# Side chains at the interface of a minibinder and an ArsR-type protein

The binder covered a surface of its target, an HTH arsR-type domain-containing protein, that ran from a polar, lysine- and arginine-bearing helical face to a more hydrophobic patch on neighbouring strands. It was an 87-residue minibinder that used mainly helices 1 and 3 for contact.

Target sequence: MTENDTFLTNPRLFEEKANILKALAHPVRLCIVKGLIETGGSNVTNMQNCLDMPQSTISQHIGKLKAFGIIDWQRNGLEIIYSVSDENIKKLIEVLF

Starting binder: STPFDAFMEADDKTLALAANLSDDFDDMSPGERQEALDRIEDAQDDVDRAHRRLMRESDDQDEKAIARQHVAVVEQILRRMEARVAQ

Predicted structure:
């Protein structure tokens, strides 16, 4: 019991994992995450150009991915660079693609 | 946290709210849509407050330029969401 997490012993763990999957369950967000892993990080302008989508659409998806802890950001001069640092997310994407 | 960190946090929360509402919009009751409008206005107020604090307290012109660009995007998104709910 204590070695294995179950829904009864740790329901919050399952909620957290489900929320990650829910945040990834969108073709644009999945594409963003995969692309960030492959490039090592990118700004919104580059993602906008690669996906051919408005900045506002990319920004909304970025916000959701950030809120669920899937991506992080760092400032680099005048721009914000987003990246995926969680190895479990990277492994999940590798399995799917 | 710095005024810039506080601004980025408010901005991120607002964008996440907008994304969640956009994902769920067609399934919302009229009451849920009104609650969403209230949340959007509250989030806009929080972003505006954090933005004004940053403009007052920071000497870093790059932070200010980033913040102005993000505020413009958030305002555009919120106006579109409000218009959609009003239909």
């Amino acid at each position: 019991m204590t070695e294995n997490d179950t829904f009864l012993t740790n329901p919050r763990l399952f909620e957290e994992k489900a929320n990650i999957l829910k945040a990834l369950a969108h073709p644009v967000r999945l594409c963003i995450v995969k692309g960030l892993i492959e490039t090592g990080g990118s700004n919104v302008t580059n993602m906008q150009n690669c996906l051919d989508m408005p900045q506002s659409t990319i920004s909304q998806h970025i916000g959701k991915l950030k809120a669920f802890g899937i991506i992080d950001w760092q400032r680099n001069g005048l721009e914000i660079i987003y990246s995926v640092s969680d190895e479990n997310i990277k492994k999940l994407i590798e399995v799917l693609f | 946290s710095t005024p810039f960190d506080a601004f980025m946090e408010a901005d991120d929360k607002t964008l996440a709210l907008a994304a969640n509402l956009s994902d769920d919009f067609d399934d919302m009751s009229p009451g849920e849509r009104q609650e969403a409008l209230d949340r959007i206005e509250d989030a806009q107020d929080d972003v505006d407050r954090a933005h004004r604090r940053l403009m007052r307290e920071s000497d870093d012109q790059d932070e200010k330029a980033i913040a102005r660009q993000h505020v413009a995007v958030v305002e555009q998104i919120l106006r579109r969401m409000e218009a959609r709910v009003a239909q």

All structures and shifts in binding described here were computed, and none was checked by experiment. Each step compared one swap in the binder with the incumbent, the best design so far.

## 1. M8E

For M8E, the predicted direction of binding was downward. M8, in helix 1, had rested against the target's W73 and I80, and the variant could not be placed reliably. A charge probably suited this hydrophobic patch poorly.

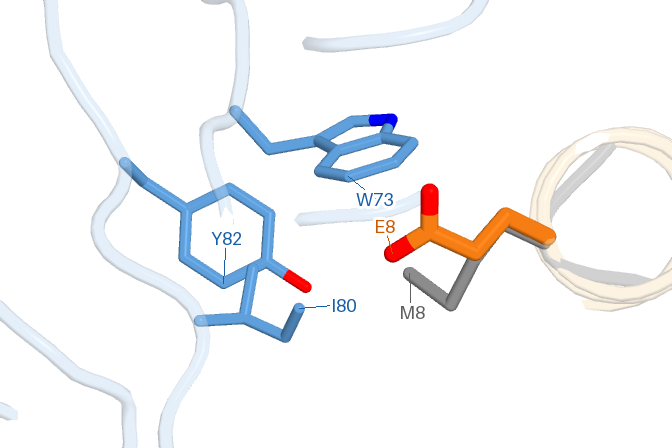
M8E laid onto the incumbent's pose, with the old side chain gray, the new one orange and target W73, I80 and Y82 blue. Throughout, dashed lines are the polar contacts of just the one model drawn; some don't hold up in repeat predictions, and the text doesn't count them.

## 2. I66Q

According to the prediction, I66Q bound worse than the incumbent. I66, in helix 3, had packed against target R75, L78 and I80. The variant's pose was uncertain, but an amide was likely a poor substitute for that hydrocarbon surface.

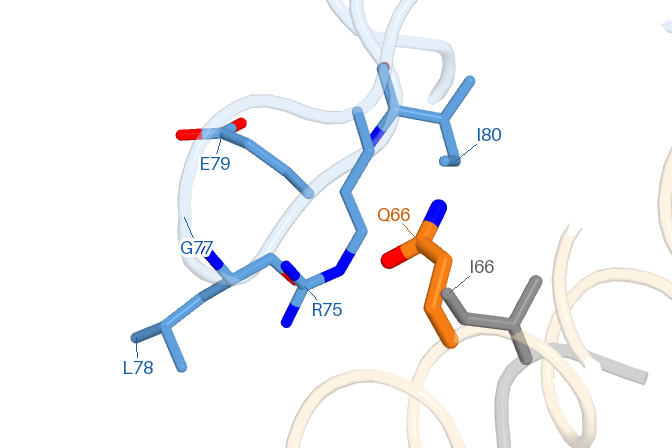
I66Q beside target R75, L78 and I80.

## 3. H70W

With H70W, the complex was expected to form less readily. H70, in helix 3, had only grazed target I80 and Y82. No dependable pose emerged with tryptophan, so crowding by its larger ring remained a conjecture.

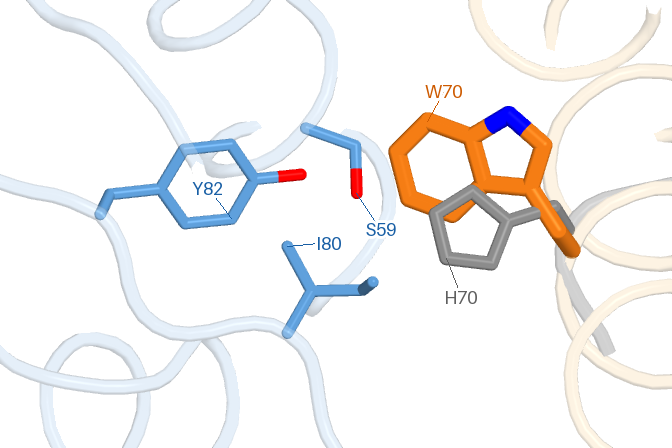
H70W laid onto the incumbent's pose near target S59, I80 and Y82.

## 4. A16S

The computed estimate was that A16S left binding about unchanged, so alanine stayed. At this helix 1 position, both residues brushed target G63, K64 and A67. The small hydroxyl apparently fitted without adding anything.

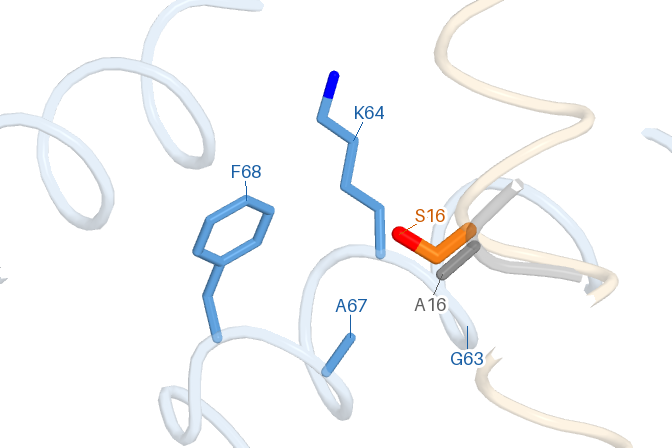
A16S beside target G63, K64 and A67.

## 5. D23N

Given D23N, predicted binding dropped. D23, in helix 1, had formed salt bridges with target R29 and K64, whereas the variant found no convincing placement. Asparagine is similar in shape but neutral, suggesting that the charge mattered.

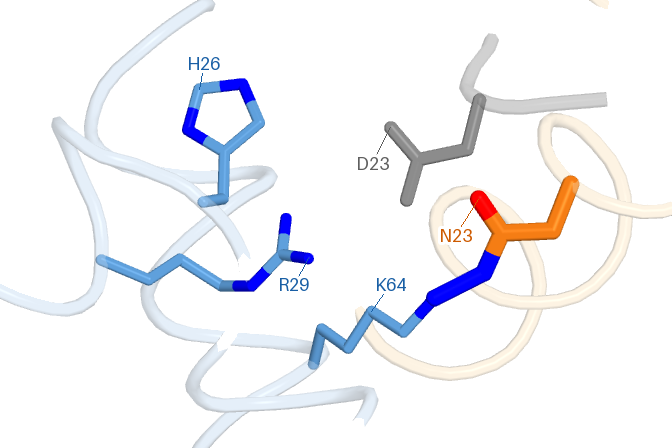
D23N near target H26, R29 and K64.

## 6. A19Q

In silico, the A19Q variant's affinity declined. A19, in helix 1, had nestled against target Q60 and K64. Glutamine's contacts could not be established, but it may have been too long for the space.

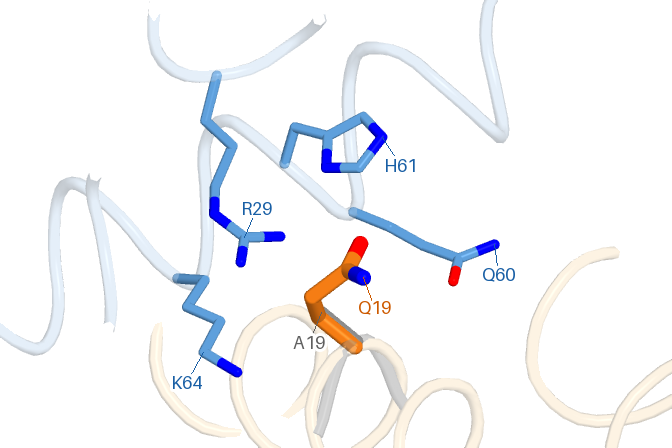
A19Q laid onto the incumbent's pose near target R29, Q60, H61 and K64.

## 7. A16K

A16K sent predicted binding downward. Alanine's light touch on target G63, K64 and A67 gave way to an unresolved pose. Lysine's bulk, or its positive charge beside K64, could have been responsible.

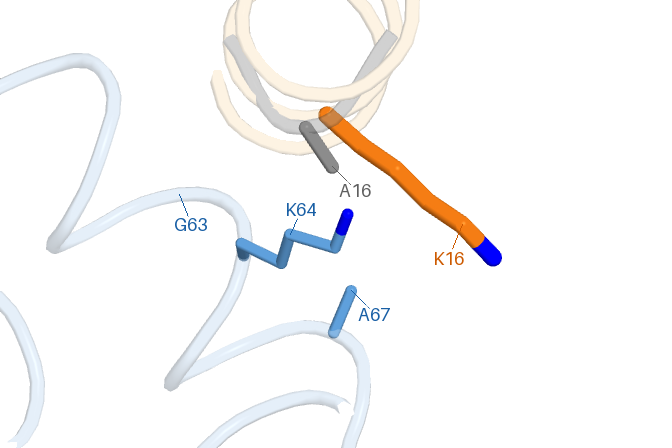
A16K beside target G63, K64 and A67.

## 8. I66K

The I66K variant was predicted to bind worse than the incumbent. No trustworthy arrangement replaced isoleucine's packing against target R75, L78 and I80. Together with I66Q, this suggested a need for a nonpolar side chain, and lysine may also have repelled R75.

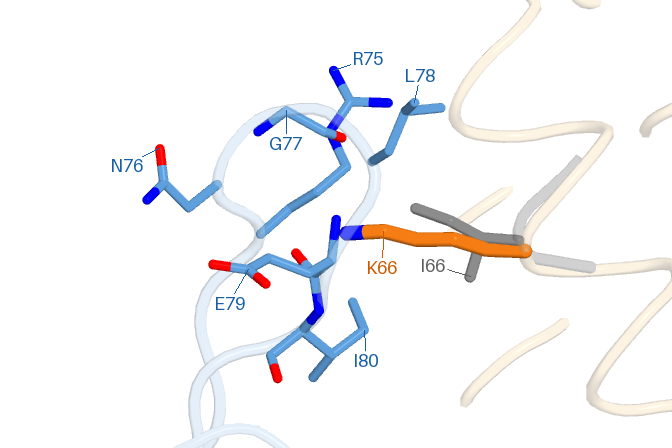
I66K laid onto the incumbent's pose near target R75, L78 and I80.

## 9. I77V

With I77V, the complex was predicted to form far more readily, and this variant became the incumbent. Valine, in helix 3, kept isoleucine's contacts with target S56 and Q60, while binder Q76 gained packing against S56. Losing one carbon may have let the helix settle more snugly.

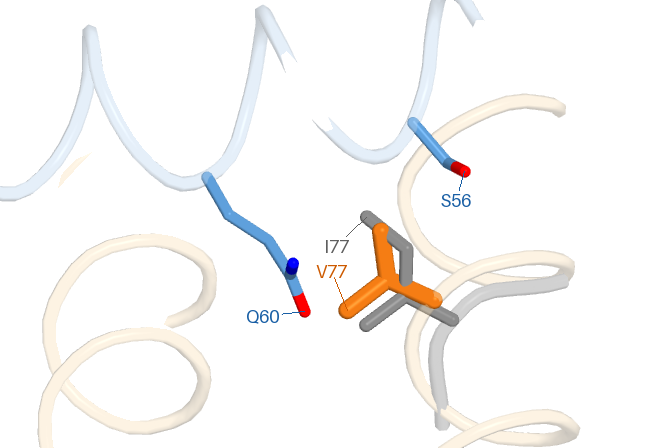
I77V beside target S56 and Q60.

## 10. A16T

The computed verdict was that A16T greatly weakened binding. In the new incumbent, A16 leaned on target K64; threonine instead touched target A67 and hydrogen-bonded to the backbone of G63. Serine had been tolerated before I77V and lysine had not, so small size seemed to matter more than a new hydrogen bond.

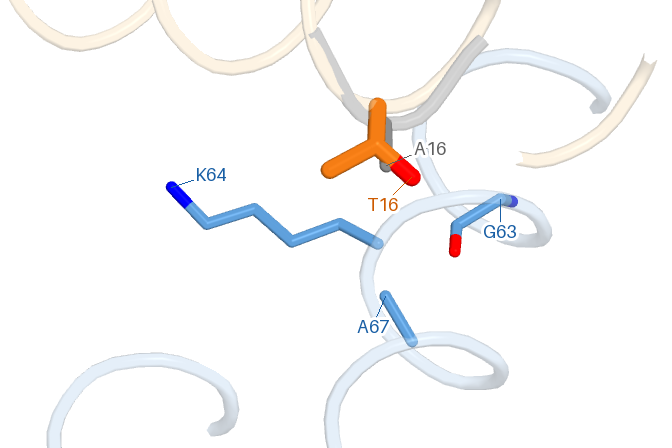
A16T beside target G63, K64 and A67.

## 11. D62F

Given D62F, modelled binding fell. D62, in helix 3, had lain against target G77 and L78, whereas phenylalanine reached R75, L78, E79 and I80. Meanwhile, binder F4 and I66 lost their packing with target R75, and binder M8 with target I80. The ring seemingly gained contacts at its neighbours' expense.

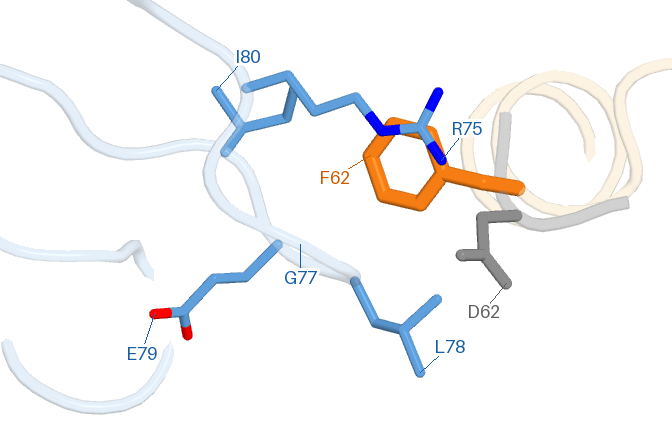
D62F near target R75, G77, L78, E79 and I80.

## 12. D12R

In silico, the D12R variant's affinity was on par with the incumbent's, and the swap was not kept. D12, in helix 1, had both packed against and salt-bridged to target K66. Arginine lay along target G63, K66 and A67, perhaps offsetting the lost bridge with broader packing.

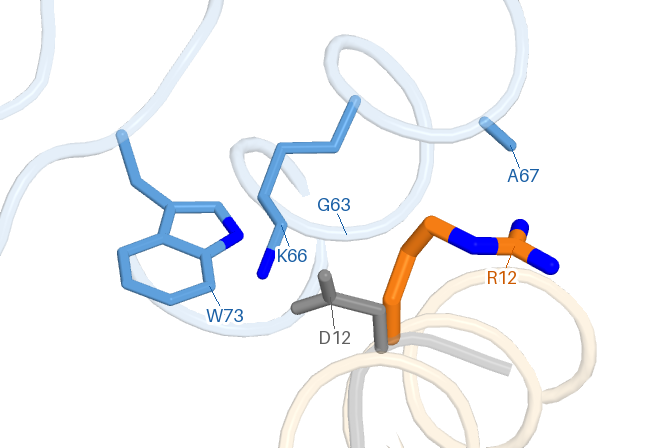
D12R near target G63, K66, A67 and W73.

## 13. M81Q

For M81Q, the predicted direction was upward, and the swap joined I77V in the incumbent. M81, in helix 3, had scarcely reached target Q60, whereas glutamine hydrogen-bonded to it. Pairing two amides plausibly made better use of this polar spot.

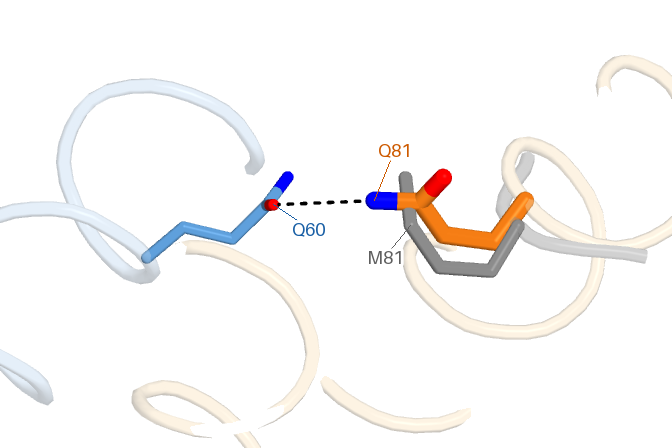
M81Q beside target Q60.

## 14. A19D

According to the prediction, A19D bound far worse than the incumbent. Aspartate kept alanine's contacts with target Q60 and K64, adding a salt bridge to R29 and both packing and a hydrogen bond with H61. However, binder A16 lost its packing against target K64. As with glutamine, fitting a larger polar group here probably cost more than it returned.

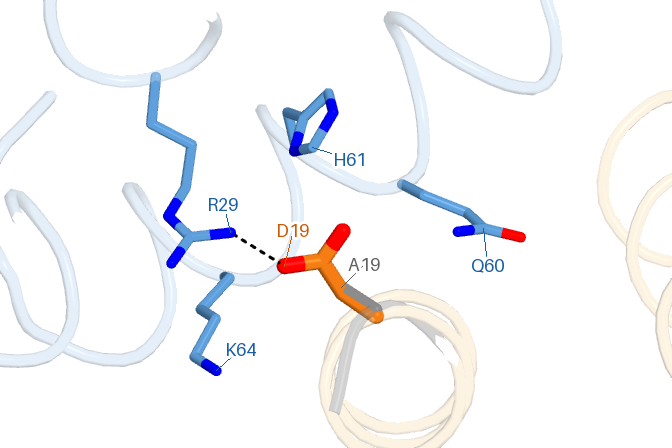
A19D among target R29, Q60, H61 and K64.

## 15. R80E

With R80E, the complex was expected to form more readily, and the swap was carried forward. Both residues hydrogen-bonded from helix 3 to target S56, so the contacts did not explain the gain. A negative charge may have better suited this generally basic face.

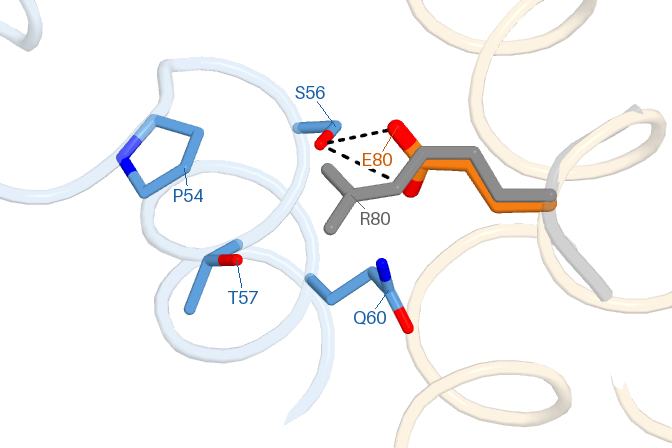
R80E near target P54, S56, T57 and Q60.

## 16. M8Y

The computed estimate was that M8Y weakened binding. Tyrosine retained methionine's packing against target W73 and I80, added K66 and Y82, and hydrogen-bonded to Y82. These contacts left the decline unexplained, though both swaps here were consistent with a preference for a flexible, nonpolar chain.

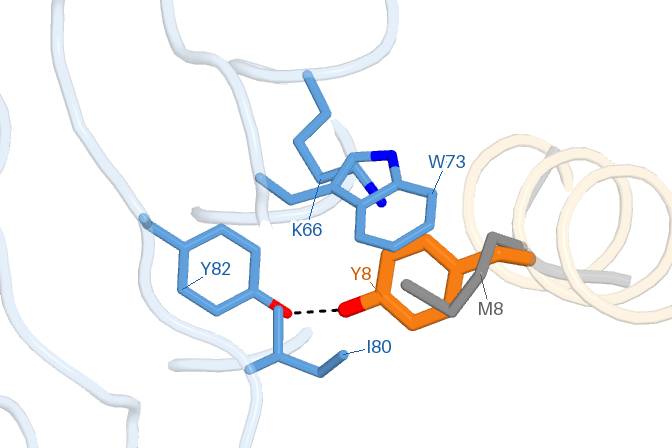
M8Y among target K66, W73, I80 and Y82.

## 17. R84L

Given R84L, predicted binding stayed about level, and the incumbent stood. Neither residue at this helix 3 position made lasting contact with the target, which probably explained the indifference.

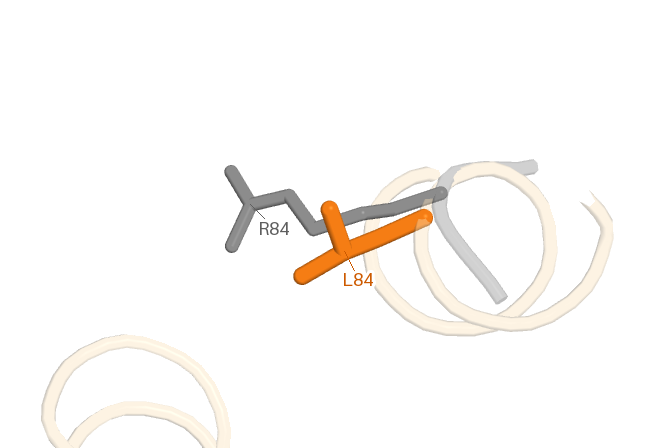
R84L, with no target residue near enough to draw.

## 18. M28L

In silico, the M28L variant's affinity roughly matched the incumbent's, so methionine stayed. Neither residue at this loop position consistently touched the target. Binder Q76 picked up packing against target S56, suggesting that this contact alone was worth little.

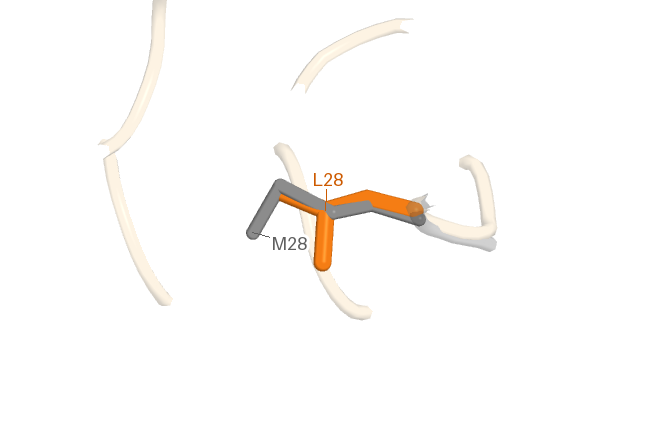
M28L, with no target residue close enough to show.

## What the target wants from a binder

The best design overall combined I77V, M81Q and R80E. It was predicted to bind far better than the start, with a confidently modelled interface.

Final binder: STPFDAFMEADDKTLALAANLSDDFDDMSPGERQEALDRIEDAQDDVDRAHRRLMRESDDQDEKAIARQHVAVVEQVLREQEARVAQ

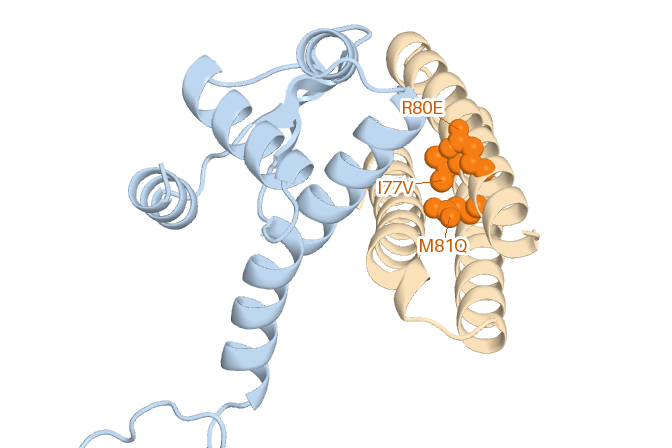
The final complex, with the target pale blue, the binder pale orange and side chains that differ from the start as orange spheres.

Over the target's W73, R75, L78 and I80, the predictions favored nonpolar packing, specifically methionine at binder position 8 and isoleucine at 66. Binder F4 shared this patch and D60 salt-bridged to R75, though neither was varied. Charged or polar groups at 8 and 66, and phenylalanine at 62, were disfavored.

Against the target's helical face, the predictions favored small binder residues at 16 and 19, and a negative charge at 23 to meet target R29 and K64. Enlarging 16 beyond serine or 19 beyond alanine was disfavored, even when new hydrogen bonds appeared. Near target S56 and Q60, the preferred binder residues were a compact valine at 77, an acidic glutamate at 80 and a hydrogen-bonding glutamine at 81, while the swaps at 12, 28 and 84 elsewhere made little predicted difference.